# Substitutions in a minibinder against a Bifidobacterium DUF3846 protein

The target was a DUF3846 domain-containing protein from Bifidobacterium.

Target sequence: MARNDTIDVLIIEPMKNPRRATIPNTLESLQHAVGGLIERIDLGDPEVDGWCNEEGKINGLAPNRAIRFLEDGPYGRKEEITDIICGTFVITGYDGEGHETSLTKQQADRWEQRFHDPEAIYRTPTGRIGMIPVHVL

Starting binder sequence: RRRRRRRYRFRVRVGGSYLELELTEDEVRRLRRDAGDDNAVFLYVNNGDVEFVFIFYFSDDDDKIYLEYRRRRRRRR

In silico complex, binder last:
């Protein structure tokens, strides 16, 4: 039964490095981890899903990490922010058939490195927004 | 010939809360680029129950960085 199965995931909290965890493979465990109803994050990898609080921006959860994709253009590749995730999010594997799976070791290593450094949000006087990595001791 | 990268390090204490923030020159350059004609950005860093706000002002001659802080509070309506 899915209730008795567990999956190996990454949990990424604001202002912290990612941590590895084994959680029940249930909707309730994902909801508990993010603190509410879940929303899928597109990470650009067909074998990996992200999960965040669907109301995180509305409810004022802290900015956590930017989602960035390399974009090809006439002058080479450029990294662009496509989303800013607020609050805790979880990274799981995906089997292509609608089921979350454990991350493989290689997937966990890759995504742990990708989101390793905490990020802080910045704003300009006219309302432009971005995020940069920070090192807080 | 290698170019040396400068690092911007800020150390700040407010009561029992301490923050050490480090930014690379490339990161500050990205802030300056995004500031554009505004010549300013506000960087928000939470550490414990204190929100630190670094205010960068960019100019042709020199960059200025100011720090403000406040205790984090739930907003009321």
């Amino acid at each position: 039964m899915a209730r008795n199965d567990t999956i190996d995931v990454l949990i990424i909290e604001p202002m912290k490095n990612p941590r590895r965890a084994t959680i029940p493979n249930t909707l309730e465990s994902l909801q508990h981890a993010v603190g509410g109803l879940i929303e899928r994050i597109d990470l650009g990898d067909p074998e990996v899903d992200g999960w965040c609080n669907e109301e995180g921006k509305i409810n004022g959860l802290a900015p956590n990490r930017a989602i960035r994709f390399l974009e090809d253009g006439p002058y080479g590749r450029k990294e662009e922010i496509t989303d800013i995730i607020c609050g805790t999010f979880v990274i799981t594997g995906y089997d292509g058939e609608g089921h979350e799976t454990s991350l493989t070791k290689q997937q966990a290593d890759r995504w742990e490195q990708r989101f390793h450094d905490p990020e802080a949000i910045y704003r300009t006087p006219t309302g432009r927004i971005g995020m940069i990595p920070v090192h807080v001791l | 010939r290698r170019r040396r990268r400068r690092r911007y390090r800020f150390r700040v204490r407010v009561g029992g809360s301490y923050l050490e923030l480090e930014l690379t020159e490339d990161e500050v350059r990205r802030l300056r680029r995004d500031a554009g004609d505004d010549n300013a950005v506000f960087l928000y860093v939470n550490n414990g129950d204190v929100e630190f706000v670094f205010i960068f002002y960019f100019s042709d001659d020199d960059d200025k960085i100011y720090l403000e802080y406040r205790r984090r509070r739930r907003r009321r309506r």

All structures and outcomes reflect how a predictive model saw the interface, and none was measured in a laboratory.

## L21F

L21F, in the binder's second strand, scored level with the starting design, which remained the incumbent. Phenylalanine lay against target V134, as leucine had. Nearby, binder R9 gained a contact with target L137 while binder L19 lost one with target V136, so the larger ring brought no evident net benefit.

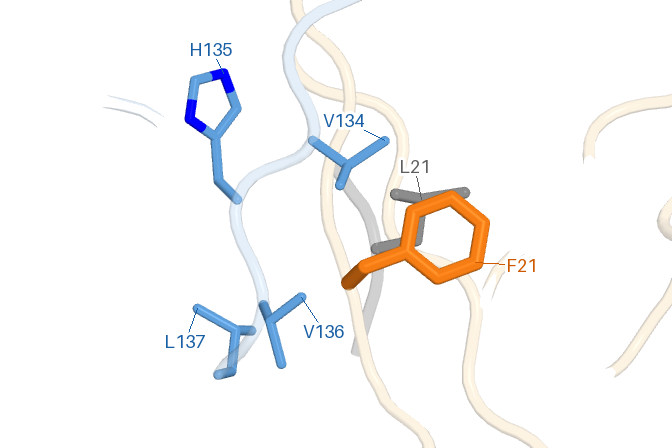
L21F is shown with target V134, H135, V136 and L137, with the old side chain in gray, the new one in orange and target residues in blue. These views use one predicted model apiece and draw its polar contacts as dashes; some don't hold up in repeat predictions, and the text doesn't count them.

## L31F

L31F, in the binder's first helix, scored below the incumbent and was dropped. Both side chains rested against target Y122 and I132, so the contacts did not explain the decline. The rigid ring may have fitted this hydrophobic patch less well than leucine.

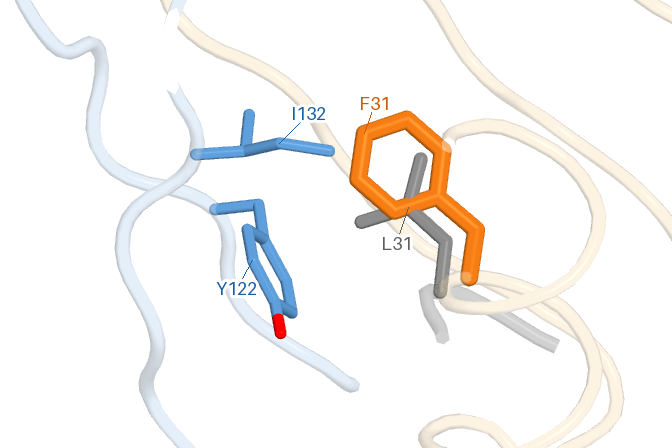
L31F is shown with target Y122 and I132.

## L21M and V45A

The variant combining L21M and V45A scored far below the incumbent and was discarded. Binder L21 had contacted target V134, and V45, in the third strand, had grazed target M15 and A120. The variant could not be placed reliably on the target. Losing two branched side chains may have loosened the strands, but neither substitution was tested alone.

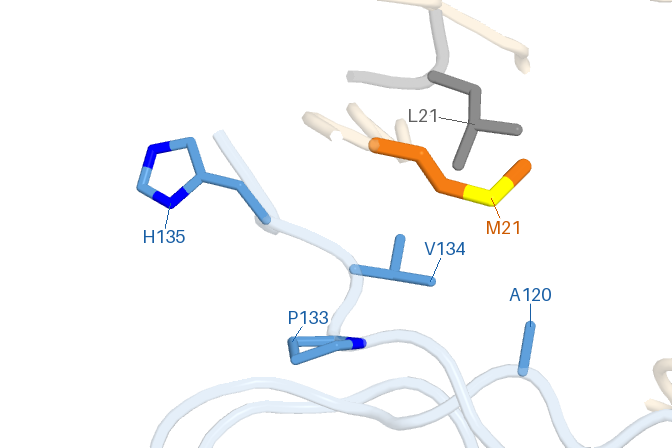
L21M is shown with target A120, P133, V134 and H135.

## L23H and D34E

L23H with D34E also scored far below the incumbent and was not kept. Binder L23, in the second strand, had covered target I132, while D34, in the first helix, had hydrogen-bonded to target Y122 and, through a backbone bond, to R128. The predicted placement became too uncertain to assign new contacts. Either a polar ring beside isoleucine or a longer acid with altered bonding geometry could have been responsible.

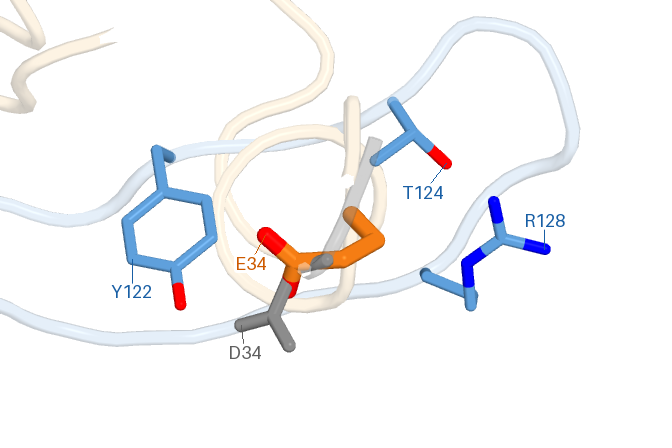
D34E is shown with target Y122, T124 and R128, with the variant superposed on the earlier design's pose.

## E20P and A35K

Together, E20P and A35K scored below the incumbent and were set aside. Proline kept the second strand's contact with target L137, although it lacks an amide hydrogen and generally suits strands poorly. In the helix, binder A35 had made a backbone hydrogen bond to target R128, whereas lysine only brushed T124 and R128. Binder D34 also lost its backbone bond to that arginine. These losses offered a plausible explanation without excluding a cost from proline.

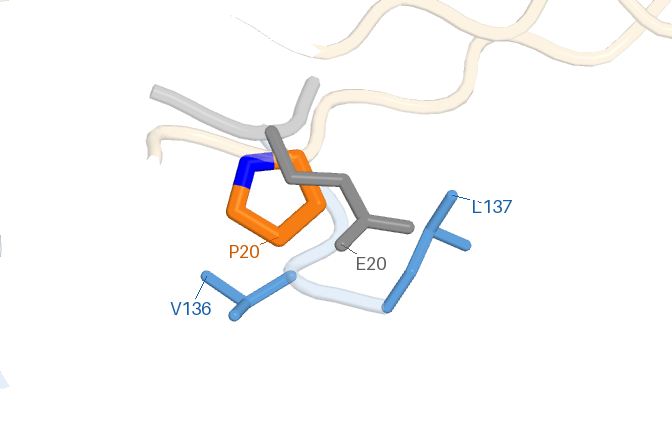
E20P is shown with target V136 and L137.

## A40I

A40I, in the binder's third strand, scored above the incumbent and replaced it. Both alanine and isoleucine touched target P125. The larger side chain may have covered the proline ring better, and β-branched residues also favor strand conformations.

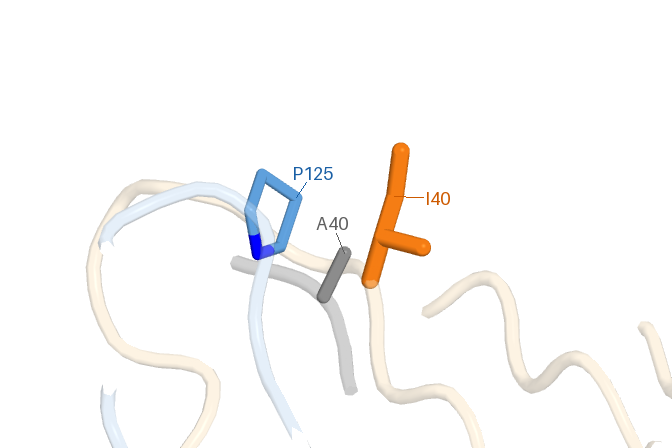
A40I is shown with target P125.

## E27A and R30E

The helix substitutions E27A and R30E scored above the incumbent, and both were carried forward. Binder A27 kept the glutamate's contact with target P133 and added I132. Where R30 had only skimmed target Y122 and I132, E30 hydrogen-bonded to the tyrosine and lay against the isoleucine. Binder L23 also reached target V134. The helix appeared to fit more closely, although the gain could not be assigned to either substitution alone.

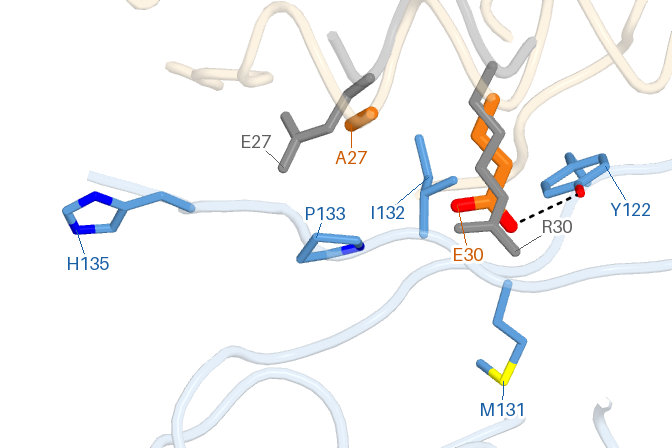
R30E and E27A are shown with target Y122, M131, I132, P133 and H135.

## D26S

D26S scored on a par with the incumbent, which was retained. Neither aspartate nor serine at this binder helix position made a persistent contact with the target, consistent with the charge being dispensable.

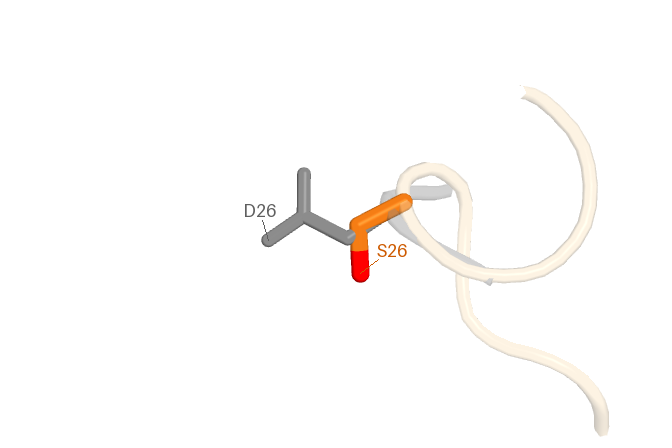
D26S is shown with no target residue close enough to be drawn.

## L31M and Y44F

Combining L31M with Y44F gave a variant that scored far below the incumbent and was rejected. Methionine preserved the helix contacts with target Y122 and I132. Binder Y44, in the third strand, had paired with the backbone of target I121 and touched I121 and R123, but F44 met A120 instead.

The binder shifted: its I40 moved from target P125 to Y122, its V41 bonded to the backbone of target R123, and its F42 reached target A120. Binder L23 lost target V134, and binder D38 lost its hydrogen bond to target T126. This suggested a slip in strand register, which neither substitution could be shown to cause alone.

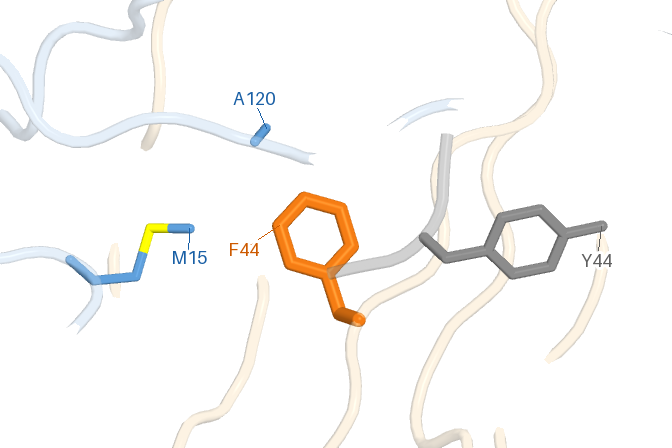
Y44F is shown with target M15 and A120, with the old binder superposed on the new pose.

## F42Y and N47L

With F42Y and N47L, both in the third strand, the variant scored above the incumbent and succeeded it. Binder Y42 kept the backbone pairing with target R123 and the contact with P125. N47 had no lasting partner on the target, whereas leucine reached V136, a suitably hydrophobic neighbor. Binder E30 added a nonpolar contact with target Y122 and binder N46 met target A62, while binder D38 lost its bond to target T126. The added packing may have helped, but the two substitutions were not separated.

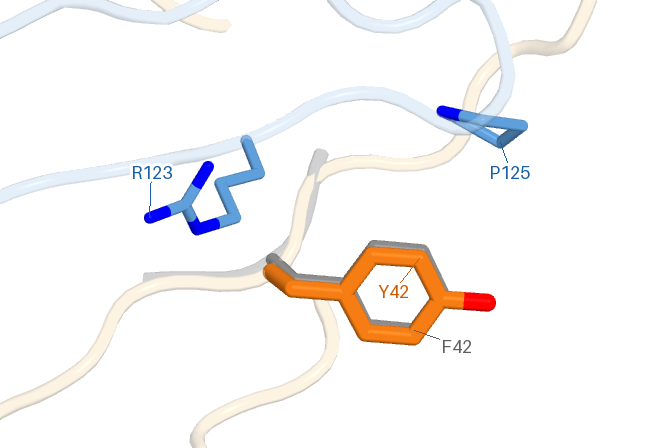
F42Y is shown with target R123 and P125.

## N46Y and R75P

N46Y with R75P scored about even with the incumbent and was not adopted. In the third strand, tyrosine extended the asparagine's contact with target A62 to P63, but binder L47 lost target V136, possibly offsetting the gain. Binder loop position 75 had no regular target partner as either residue.

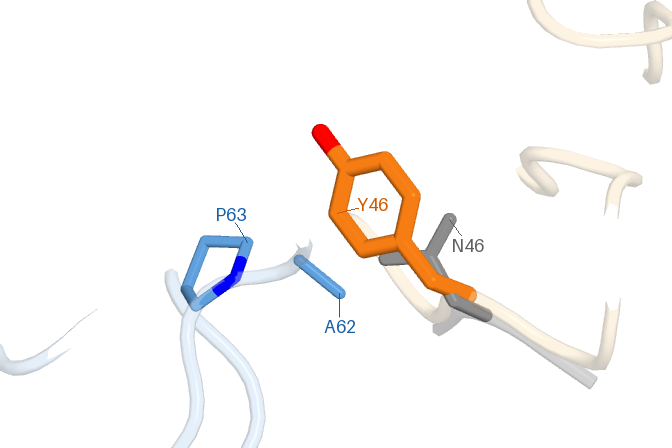
N46Y is shown with target A62 and P63.

## L23I and L31K

The L23I and L31K variant scored far below the incumbent and was abandoned. Binder L23 had spanned target I132 and V134, but isoleucine reached only V134. K31 still lay against target Y122 and I132, bringing a positive charge to that patch and close to target R68. Binder E30 lost its interactions with both Y122 and I132.

New contacts from binder R9 and E22 to target L137, and a hydrogen bond from binder D38 to target T124, did not compensate. Charge repulsion and poorer coverage of target I132 were both plausible causes.

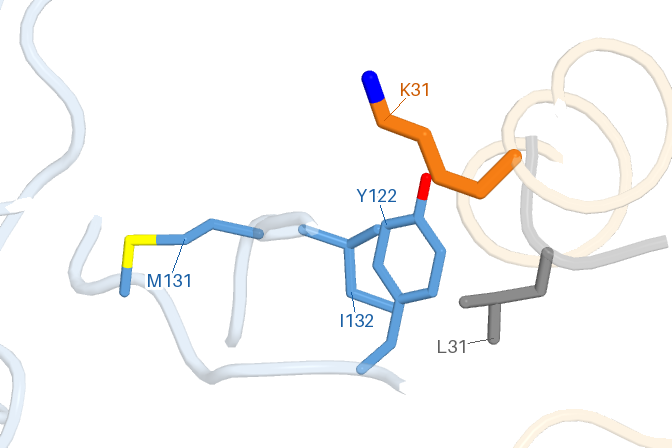
L31K is shown with target Y122, M131 and I132.

## E20D and V41I

E20D and V41I together scored much the same as the incumbent, which stayed in place. Like glutamate in the incumbent, binder D20 touched target L137 and paired with its backbone. Binder I41 kept the valine's contact with target Y122. Both changes conserved side-chain chemistry, and the loss of packing between binder D34 and target R128 had no evident cost.

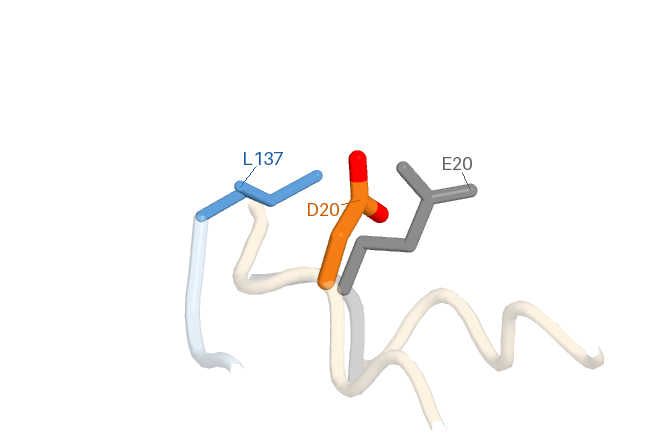
E20D is shown with target L137.

## E20L and R74D

The variant carrying E20L and R74D scored level with the incumbent and was not taken forward. Binder L20 kept both the backbone pairing and the contact with target L137, suggesting that the main chain mattered more here than charge. In the binder's terminal loop, D74 gave up the arginine's hydrogen bond to the backbone of target G60 without apparent penalty.

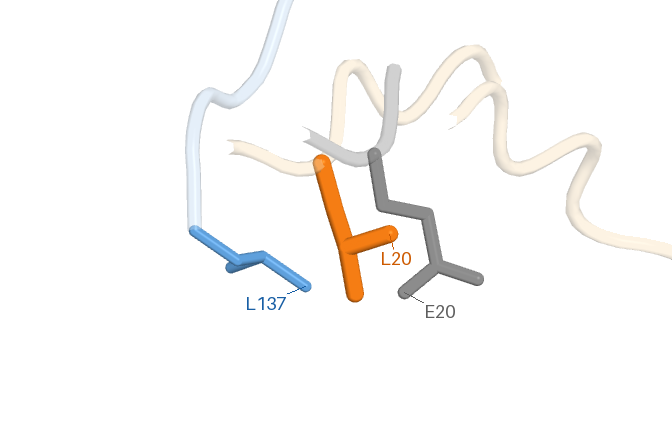
E20L is shown with target L137.

## E22R and I40V

E22R paired with I40V scored comparably to the incumbent, leaving it unchanged. In the second strand, arginine kept the backbone pairing with target H135, lost the glutamate's additional hydrogen bond to it and touched target L137. Binder V40 still met target P125, consistent with either β-branched residue serving there.

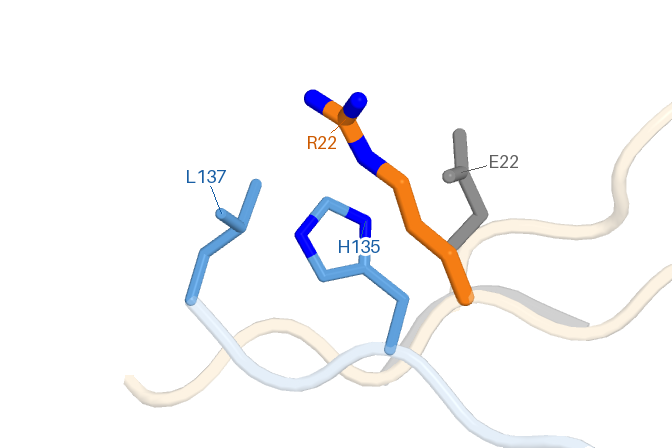
E22R is shown with target H135 and L137.

## R1S

R1S scored no differently from the incumbent and was not retained. The binder's first residue made no sustained target contact as arginine or serine, so its charge appeared unimportant to the interface.

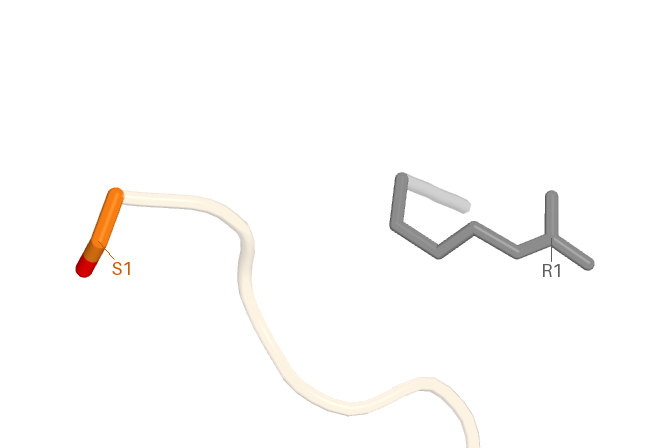
R1S is shown with the old binder superposed on the new pose and no target residue close enough to be drawn.

## Final design and target preferences

The best design carried E27A, R30E, A40I, F42Y and N47L. It scored far above the starting design, and its interface was predicted with confidence.

Final binder sequence: RRRRRRRYRFRVRVGGSYLELELTEDAVRELRRDAGDDNIVYLYVNLGDVEFVFIFYFSDDDDKIYLEYRRRRRRRR

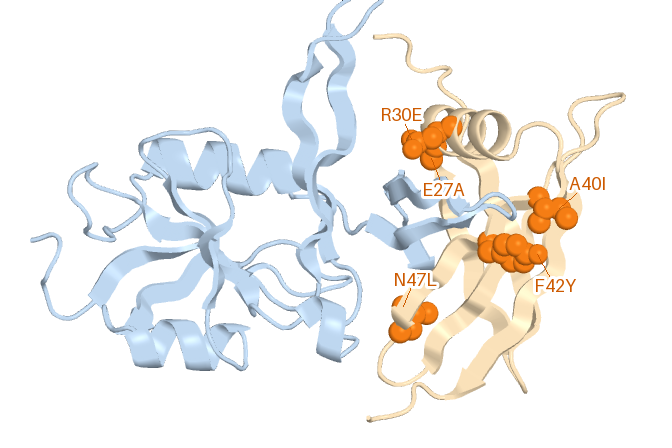
The final complex is shown with the target in pale blue, the binder in pale orange and side chains that differ from the start as orange spheres.

The predictions favored two stretches of backbone pairing: binder Y42 and Y44 with target R123 and I121, and binder E20 and E22 with target L137 and H135. Binder positions 20 and 22 accepted changes of charge that preserved this pairing.

The favored side chains were largely hydrophobic. Binder L23, L31 and L43 gathered around target I132, with A27 beside them and L31, V41 and L43 against target Y122. A β-branched residue at binder position 40 and an aromatic at 42 covered target P125, while binder L19, L21 and L47 met target V134 or V136. Among polar residues, the predictions favored acids at binder positions 30 and 34, both hydrogen-bonded to target Y122, with D34 also forming a salt bridge to target R128.

The clearest single substitution to avoid was phenylalanine at binder position 31. On evidence from paired substitutions only, the predictions also favored keeping binder L23, D34, Y44 and V45, and avoiding methionine at 21 or 31, proline at 20, and lysine at 31 or 35.